Designing a minibinder against a pyrin domain-containing protein

The binder covers a surface made of neighbouring helices and their adjoining loops, where nonpolar side chains lie among acidic residues and lysines. This surface belongs to a pyrin domain-containing protein from Poeciliinae, and the sequence shown may be a single domain of it.

Target sequence: VGISGEEGREELLLDSLEQLNRDEFQTFKWYLQQHELEGHRSIPTSYLEQAERTKTVSKMIENYTEDVAVTVAVTILKKQQRNDLAQKLSNAHPGDYAIT

Starting minibinder, 84 residues: SPLSAMEFAERFLELARDDEGADRLLERYGAPSVFFELDVVEVILEMYAALGGPYSPETVAELTARVPATRRRLEAVAARRAAQ

The predicted pose of the binder on its target:
Amino acid sequence: VGISGEEGREELLLDSLEQLNRDEFQTFKWYLQQHELEGHRSIPTSYLEQAERTKTVSKMIENYTEDVAVTVAVTILKKQQRNDLAQKLSNAHPGDYAIT
Amino acid sequence: SPLSAMEFAERFLELARDDEGADRLLERYGAPSVFFELDVVEVILEMYAALGGPYSPETVAELTARVPATRRRLEAVAARRAAQ
């Protein structure tokens, strides 16, 4: 019984958000509010405004498919010039992209 | 039900395949969200190209090749809308 989907993704996402300082985390949440298109639920702004890192991860997992949650986070980290974290997150989640 | 990442990428590029579709996306969601989603699509395709997955390399390459033209279209349509 190895690491599986949603639980492993929560830990990876949380690890990434914990590497952001306060201003970076607020900016992360601002970008997250931009993700709203058909086929995925958006996270309401009121939930994000006061959310700490753990709640933010929980809301992403609740509203997105697992692979979308990771790619949205990678996108945001790249937009914040945190390519170190974006690459680390992307590399740590290869299983979803290598499904046979 | 929620789309997988590749289904999302395919759907977004299809919705924005022409000026009318681009206009509808920009009207409904606004430019910041639309361009953010295109950035997400690009990341999806980059990750699938690098890591592999259930989609053929040809499918990933075809969709990836559509991104620059789609970005130019969205930029052009967004500029027209802002001028009004």
């Amino acid at each position: 019984v190895g690491i599986s989907g949603e639980e492993g993704r929560e830990e990876l996402l949380l690890d990434s958000l914990e590497q952001l300082n306060r201003d970076e985390f607020q900016t992360f949440k601002w970008y997250l509010q931009q993700h709203e298109l058909e086929g995925h639920r958006s996270i309401p702004t009121s939930y994000l405004e006061q959310a700490e890192r753990t709640k933010t991860v929980s809301k992403m997992i609740e509203n997105y498919t697992e692979d979308v949650a990771v790619t949205v986070a990678v996108t945001i980290l790249k937009k914040q010039q945190r390519n170190d974290l974006a690459q680390k997150l992307s590399n740590a989640h290869p299983g979803d992209y290598a499904i046979t | 039900s929620p789309l997988s990442a590749m289904e999302f990428a395919e759907r977004f590029l299809e919705l924005a395949r022409d000026d009318e579709g681009a206009d509808r996306l920009l009207e409904r969601y606004g430019a910041p969200s639309v361009f953010f989603e295109l950035d997400v699509v690009e990341v999806i395709l980059e990750m699938y190209a690098a890591l592999g997955g259930p989609y053929s390399p040809e499918t990933v390459a075809e969709l990836t090749a559509r991104v620059p033209a789609t970005r130019r279209r969205l930029e052009a349509v967004a500029a027209r809308r802002a001028a009004q």

All structures and outcomes here are computed, not measured, so real binding may differ.

At the start, the binder's third helix runs across the target's Thr71, Val72, Val74, Thr75 and Ile76, while its first and second helices meet the target's loop around Leu37. Each step makes one or more substitutions in the binder and is compared with the reference, meaning the best design so far.

Q: What does Ala5Pro, in the first helix, do to the starting design?

A: It underperforms in silico. Ala5 rests against the target's Asp67 and hydrogen-bonds to it through the backbone, whereas the variant has no reliable placement. Proline lacks a backbone amide hydrogen, so loss of that bond is a plausible cause. The starting design remains the reference.

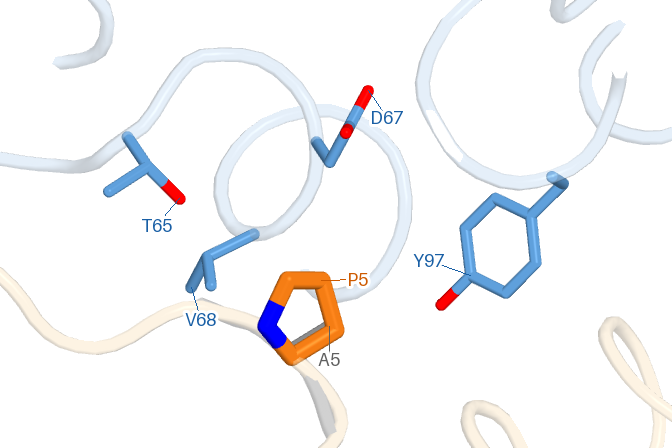
Ala5Pro near the target's Thr65, Asp67 and Val68, with the old side chain gray, the new one orange and target residues blue. Each close-up shows one of several predicted models, with close polar atoms joined by dashes; the text goes by what most predictions agree on, which may be fewer bonds.

Q: How does the binder fare with Pro2Thr in the opening loop, Ala5Tyr in the first helix, and Met47Trp and Tyr48Lys in the third?

A: Computed binding goes down, and the set is dropped. In the reference, Pro2 and Ala5 meet the target's Thr65 and Asp67 respectively, Met47 lies against its Thr71, Ser90 and Tyr97, and Tyr48 also meets Tyr97. The variant's position is uncertain. Added bulk at 5 and 47 may interfere, but no single substitution can be blamed.

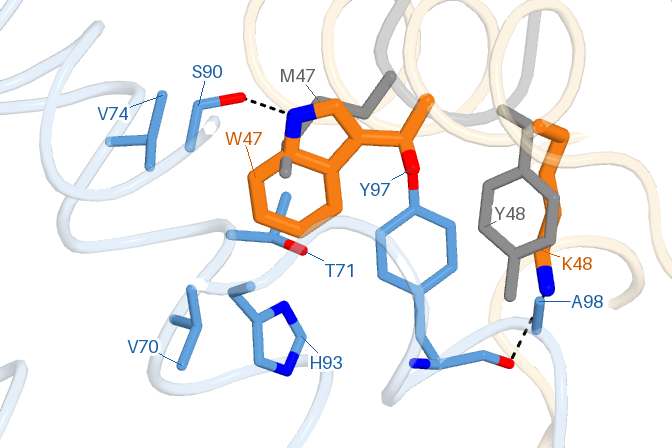
Met47Trp and Tyr48Lys near the target's Thr71, Ser90 and Tyr97.

Q: What follows from combining Ala5Pro with Glu37Asn and Tyr48Glu in the third helix and Tyr55Trp in the loop beyond?

A: The variant comes out far ahead in the prediction and becomes the reference, carrying all four substitutions forward. The binder shifts, and Pro5 sits against the target's Asp67 and Val68. Where Glu37 hydrogen-bonds to the target's His35 and Glu36 backbone, Asn37 bonds to the backbone of Glu36 and Glu38, still touching the target's Leu37. Glu48 gives up the contact with the target's Tyr97, and neither residue at 55 has a steady partner.

Elsewhere, the binder's Phe8, Leu15 and Tyr29 gain contact with the target's Glu38, while links to its Gln34 and a hydrogen bond to its Thr65 disappear. Removing a negative charge beside an acidic loop may help, though this step cannot apportion the credit.

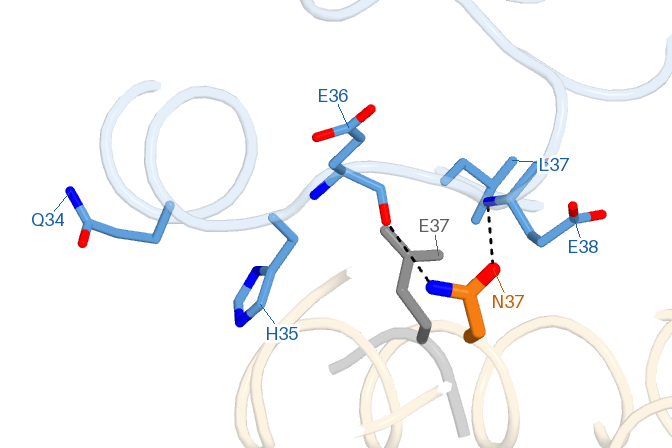
Glu37Asn beside the target's His35, Glu36, Leu37 and Glu38.

Q: What happens when the third helix takes Asp39Asn, Val43Asp, Glu46Asn and Met47Gly?

A: The set is predicted to destabilize the complex greatly, and no dependable arrangement emerges. Asp39 and Glu46 form salt bridges with the target's Lys79 and Lys78, which neutral asparagines cannot reproduce. Val43 covers the target's Thr71, Val74 and Thr75, and Met47 meets its Ser90 and His93. Lost charge pairs, a buried aspartate and a helix-weakening glycine could each contribute.

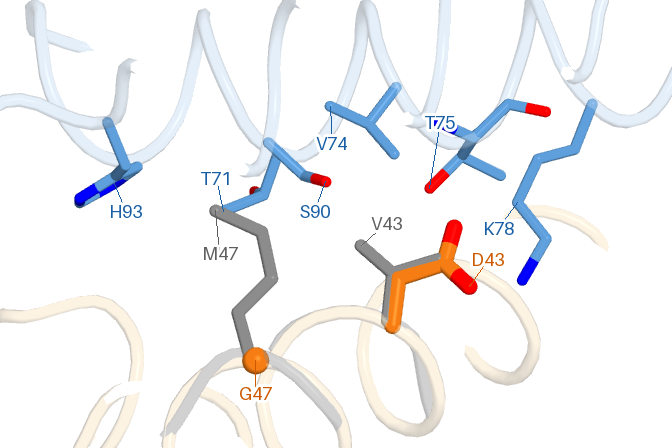
Val43Asp and Met47Gly, overlaid on the reference pose, near the target's Thr71, Val74, Thr75 and Ser90.

Q: What is the effect of Phe36Ala in the third helix?

A: Computed binding falls sharply. Phe36 nestles among the target's His35, Leu37, Val72, Thr75, Ile76 and Lys79, and with alanine the model cannot settle on a complex. A methyl group probably leaves this largely nonpolar pocket unfilled.

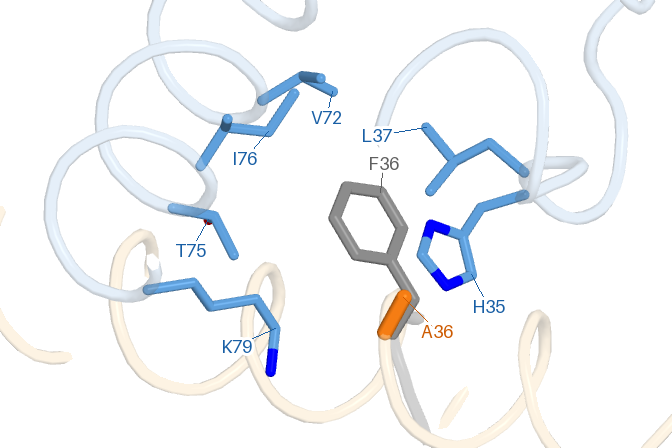
Phe36Ala, overlaid on the reference pose, among the target's His35, Leu37, Val72 and Ile76.

Q: How does Phe36Ser compare with the reference?

A: It underperforms badly in silico and cannot be placed with confidence. Serine is small and polar, so it likely offers little to the target's Leu37, Val72 and Ile76, which surround the phenyl ring in the reference.

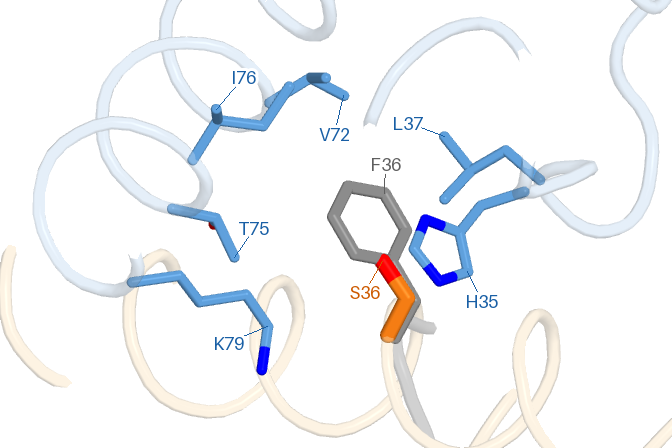
Phe36Ser, overlaid on the reference pose, among the target's Leu37, Val72, Thr75 and Ile76.

Q: What does Phe36Met do at the same site?

A: It comes out far behind in the prediction. Methionine keeps contact with the target's His35, Thr75, Ile76 and Lys79 but loses Leu37 and Val72. This suggests that a flexible nonpolar chain fills only part of the space a flat ring occupies.

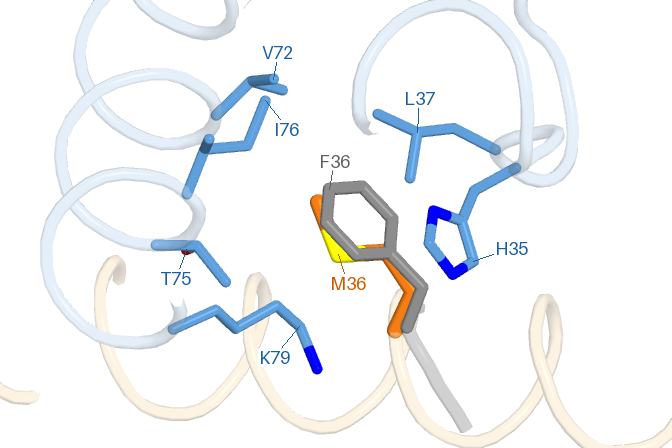
Phe36Met with the target's His35, Leu37, Val72, Thr75, Ile76 and Lys79.

Q: How does the first helix respond to Leu15Phe?

A: Computed binding drops steeply. Leu15 leans on the target's Glu38, and the phenylalanine variant has no trustworthy binding geometry. The larger ring might crowd that loop or the binder's own helices, but the contacts do not establish a cause.

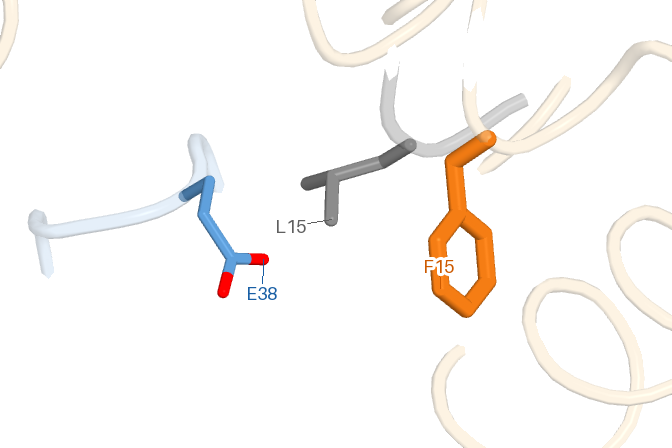
Leu15Phe beside the target's Glu38.

Q: What comes of Tyr29Phe in the second helix?

A: It is predicted to destabilize the complex severely. Tyr29 lies against the target's Glu36 and Glu38 and hydrogen-bonds to Glu38, while the variant's placement is unresolved. Phenylalanine differs only in lacking the hydroxyl, which points to that group's hydrogen bonding as important.

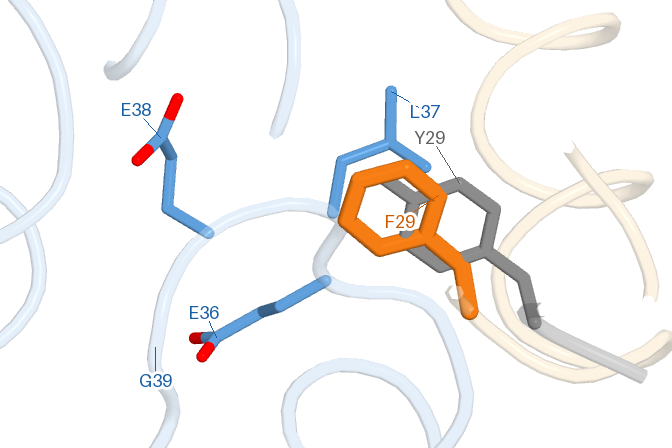
Tyr29Phe beside the target's Glu36, Leu37, Glu38 and Gly39.

Q: Where does Val43Leu, in the third helix, leave the design?

A: It ends up far behind the reference in the prediction. Val43 fits against the target's Thr71, Val74 and Thr75, and leucine yields no convincing fit. Both are nonpolar, so the likely difficulty is shape, with the longer side chain holding the helices apart.

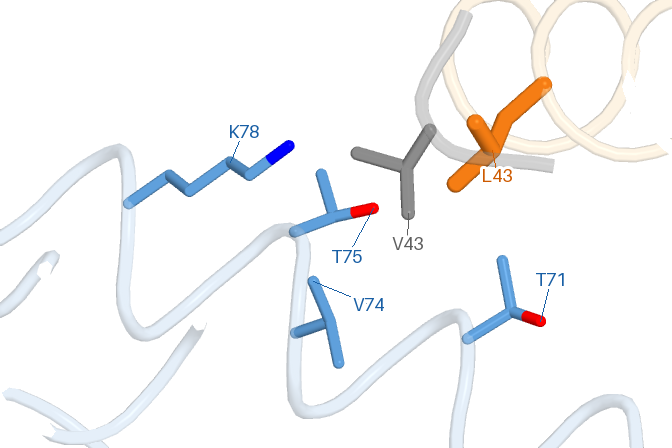
Val43Leu near the target's Thr71, Val74, Thr75 and Lys78.

Q: What is the result of Leu51Tyr, late in the third helix?

A: The variant underperforms by a wide margin in silico. Leu51 only grazes the target's Ser90 and Asp96, and with tyrosine the model is unsure where the binder sits. Such light contacts hardly explain the loss, although the ring may be too bulky here.

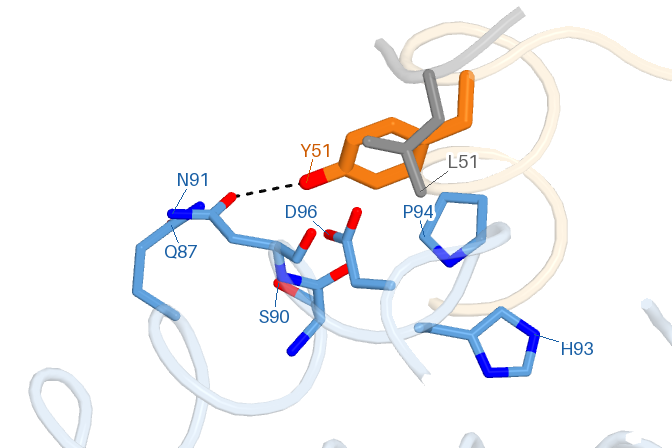
Leu51Tyr near the target's Ser90, Pro94 and Asp96.

Q: What happens with Phe8Leu in the first helix plus Pro32Glu, Phe36Trp and Asp39Glu in the third?

A: Computed binding goes far down, with no well-defined complex. In the reference, Phe8 covers the target's Leu37, Glu38 and His40, Pro32 brushes its His35, and Asp39 pairs with its Lys79. Tryptophan may overfill the pocket that holds Phe36, and leucine may cover the loop less well, but these effects cannot be separated.

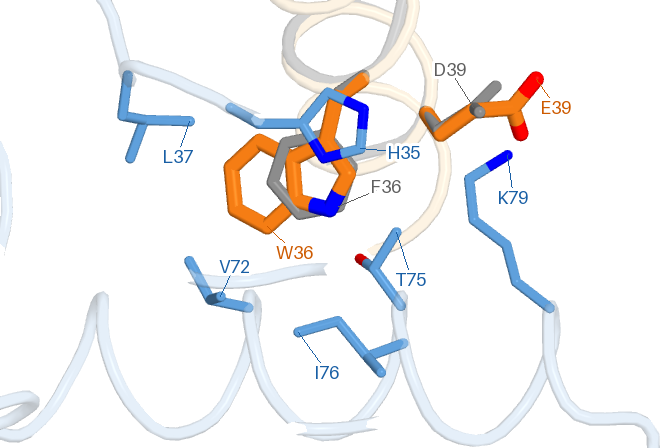
Phe36Trp and Asp39Glu, overlaid on the reference pose, near the target's His35, Ile76 and Lys79.

Q: How do Pro2Gly, Phe8Asp, Leu25Met in the second helix, and Leu51Glu perform together?

A: They underperform heavily in silico, leaving the binder's position in doubt. Pro2 touches the target's Thr65, while Leu25 and Leu51 make only faint contact. Aspartate at 8 would replace a ring with a negative charge beside the target's Glu38, making it a reasonable but unproven suspect.

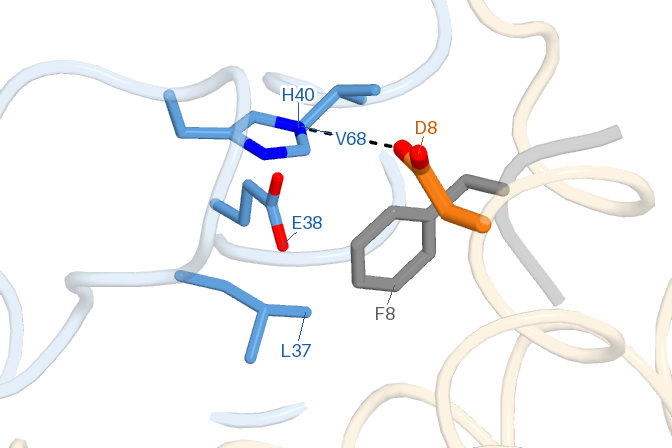
Phe8Asp near the target's Leu37, Glu38, His40 and Val68.

Q: What does the prediction make of Phe36Leu?

A: Leucine comes out far behind phenylalanine, and the variant is not reliably positioned. Although hydrophobic, its branched side chain probably cannot span the pocket between the target's Leu37 and Lys79 as the ring does.

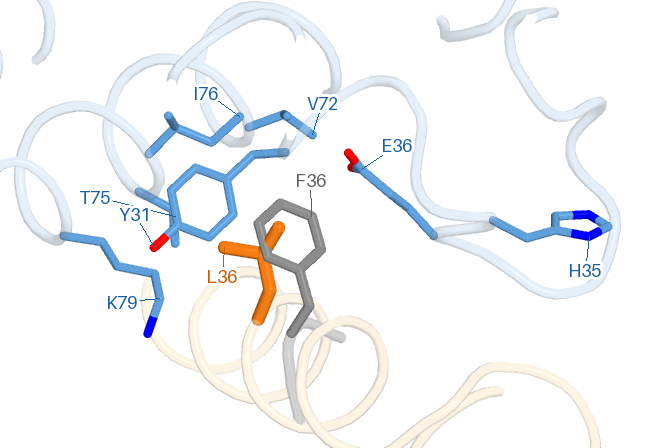
Phe36Leu near the target's His35, Val72, Thr75, Ile76 and Lys79.

Q: What is the combined effect of Pro2Tyr and Pro5Phe with Pro32His and Ile44Thr in the third helix?

A: They are predicted to destabilize the complex strongly. Tyr2 trades contact with the target's Thr65 for a backbone hydrogen bond to its Asp67. Phe5 keeps the target's Asp67 and Val68 and also reaches Thr71 and His93. His32, like proline, only skims the target's His35, and Thr44 retains little of isoleucine's contact with its Thr71. Looser packing at 44 or loss of the rigid prolines may outweigh the new contacts.

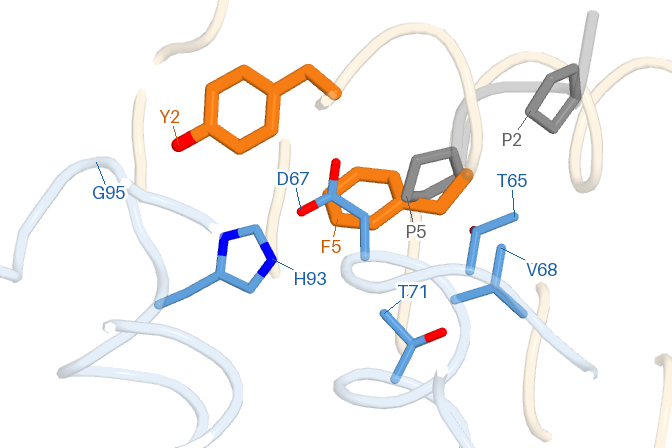
Pro5Phe and Pro2Tyr near the target's Thr65, Asp67, Val68, Thr71 and His93.

Q: How does Met47Asn, in the third helix, fare?

A: Computed binding is much lower. Met47 reaches the target's Ser90 and His93, whereas the asparagine variant finds no clear seat. A shorter, polar side chain may fail to bridge that gap, and asparagine is also less favorable in a helix.

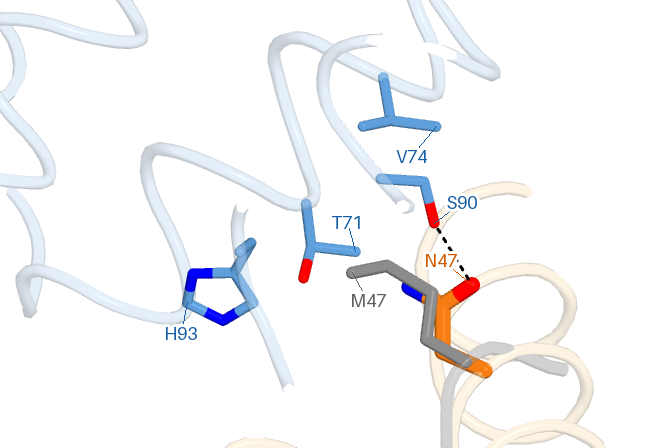
Met47Asn near the target's Thr71, Val74, Ser90 and His93.

Q: How does Leu51Asn, one helical turn along, fare?

A: It outperforms the reference in silico and takes its place. Where leucine only grazes the target's Ser90 and Asp96, Asn51 hydrogen-bonds to the Ser90 backbone and rests against Pro94. The binder's Pro54 also gains contact with the target's Asp96. A compact, neutral amide appears to suit this exposed backbone better than leucine or bulky tyrosine.

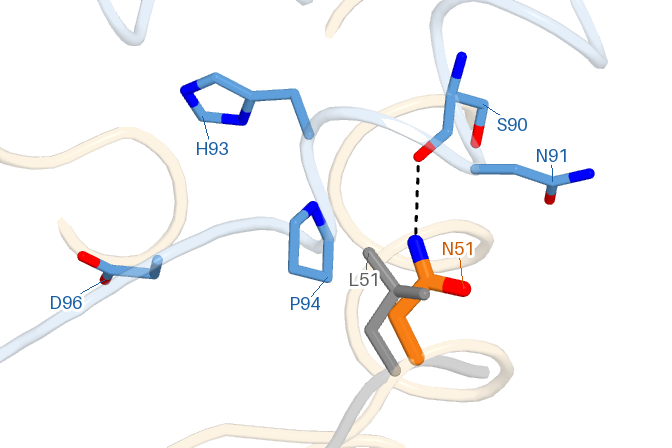
Leu51Asn near the target's Ser90, His93, Pro94 and Asp96.

Q: What does Glu7Gln do in the first helix?

A: Computed binding is essentially unchanged, so the reference keeps Glu7. The glutamate lightly brushes the target's Asp96, and glutamine has no lasting partner. Val43 gains contact with the target's Thr71 and Asn51 bonds to its His93 backbone, while Tyr29 loses a bond to its Gly39 backbone. These changes may offset one another.

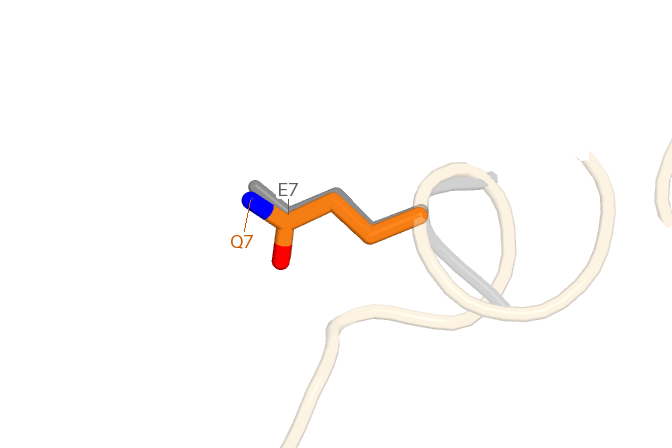
Glu7Gln, with no target residue close enough to be drawn.

The best design overall carries Ala5Pro, Glu37Asn, Tyr48Glu, Leu51Asn and Tyr55Trp. It comes out far ahead of the starting design in the prediction, and its interface is modelled with confidence.

Final sequence: SPLSPMEFAERFLELARDDEGADRLLERYGAPSVFFNLDVVEVILEMEAANGGPWSPETVAELTARVPATRRRLEAVAARRAAQ

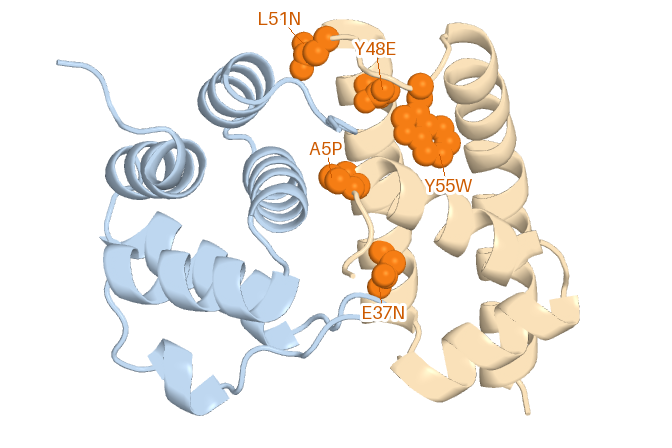
The whole final complex, with the target pale blue, the binder pale orange and side chains that differ from the start as orange spheres.

Against this target, the predictions favor a binder helix with closely fitted nonpolar side chains. Position 36 needs phenylalanine for the pocket around the target's Leu37, Val72 and Ile76, since alanine, serine, methionine and leucine all fall far short. Valine is preferred to leucine at 43, against the target's Val74 and Thr75, and methionine to asparagine at 47. Alongside them, the binder's Asp39 and Glu46 pair with the target's Lys79 and Lys78, although neither is tested alone.

Around that core, the predictions favor neutral hydrogen-bonding groups. The target's acidic loop from Glu36 to Glu38 is met by the binder's Tyr29 hydroxyl and Asn37, supported by Phe8, Leu15 and a salt bridge from Arg11, though Asn37 is only assessed as part of a group. At the other end, a small amide at 51 engages the target's Ser90 backbone. The changes to avoid are extra bulk at binder positions 15, 43 and 51, loss of the ring at 36 or the hydroxyl at 29 and, more tentatively, negative charge at 8 or 43.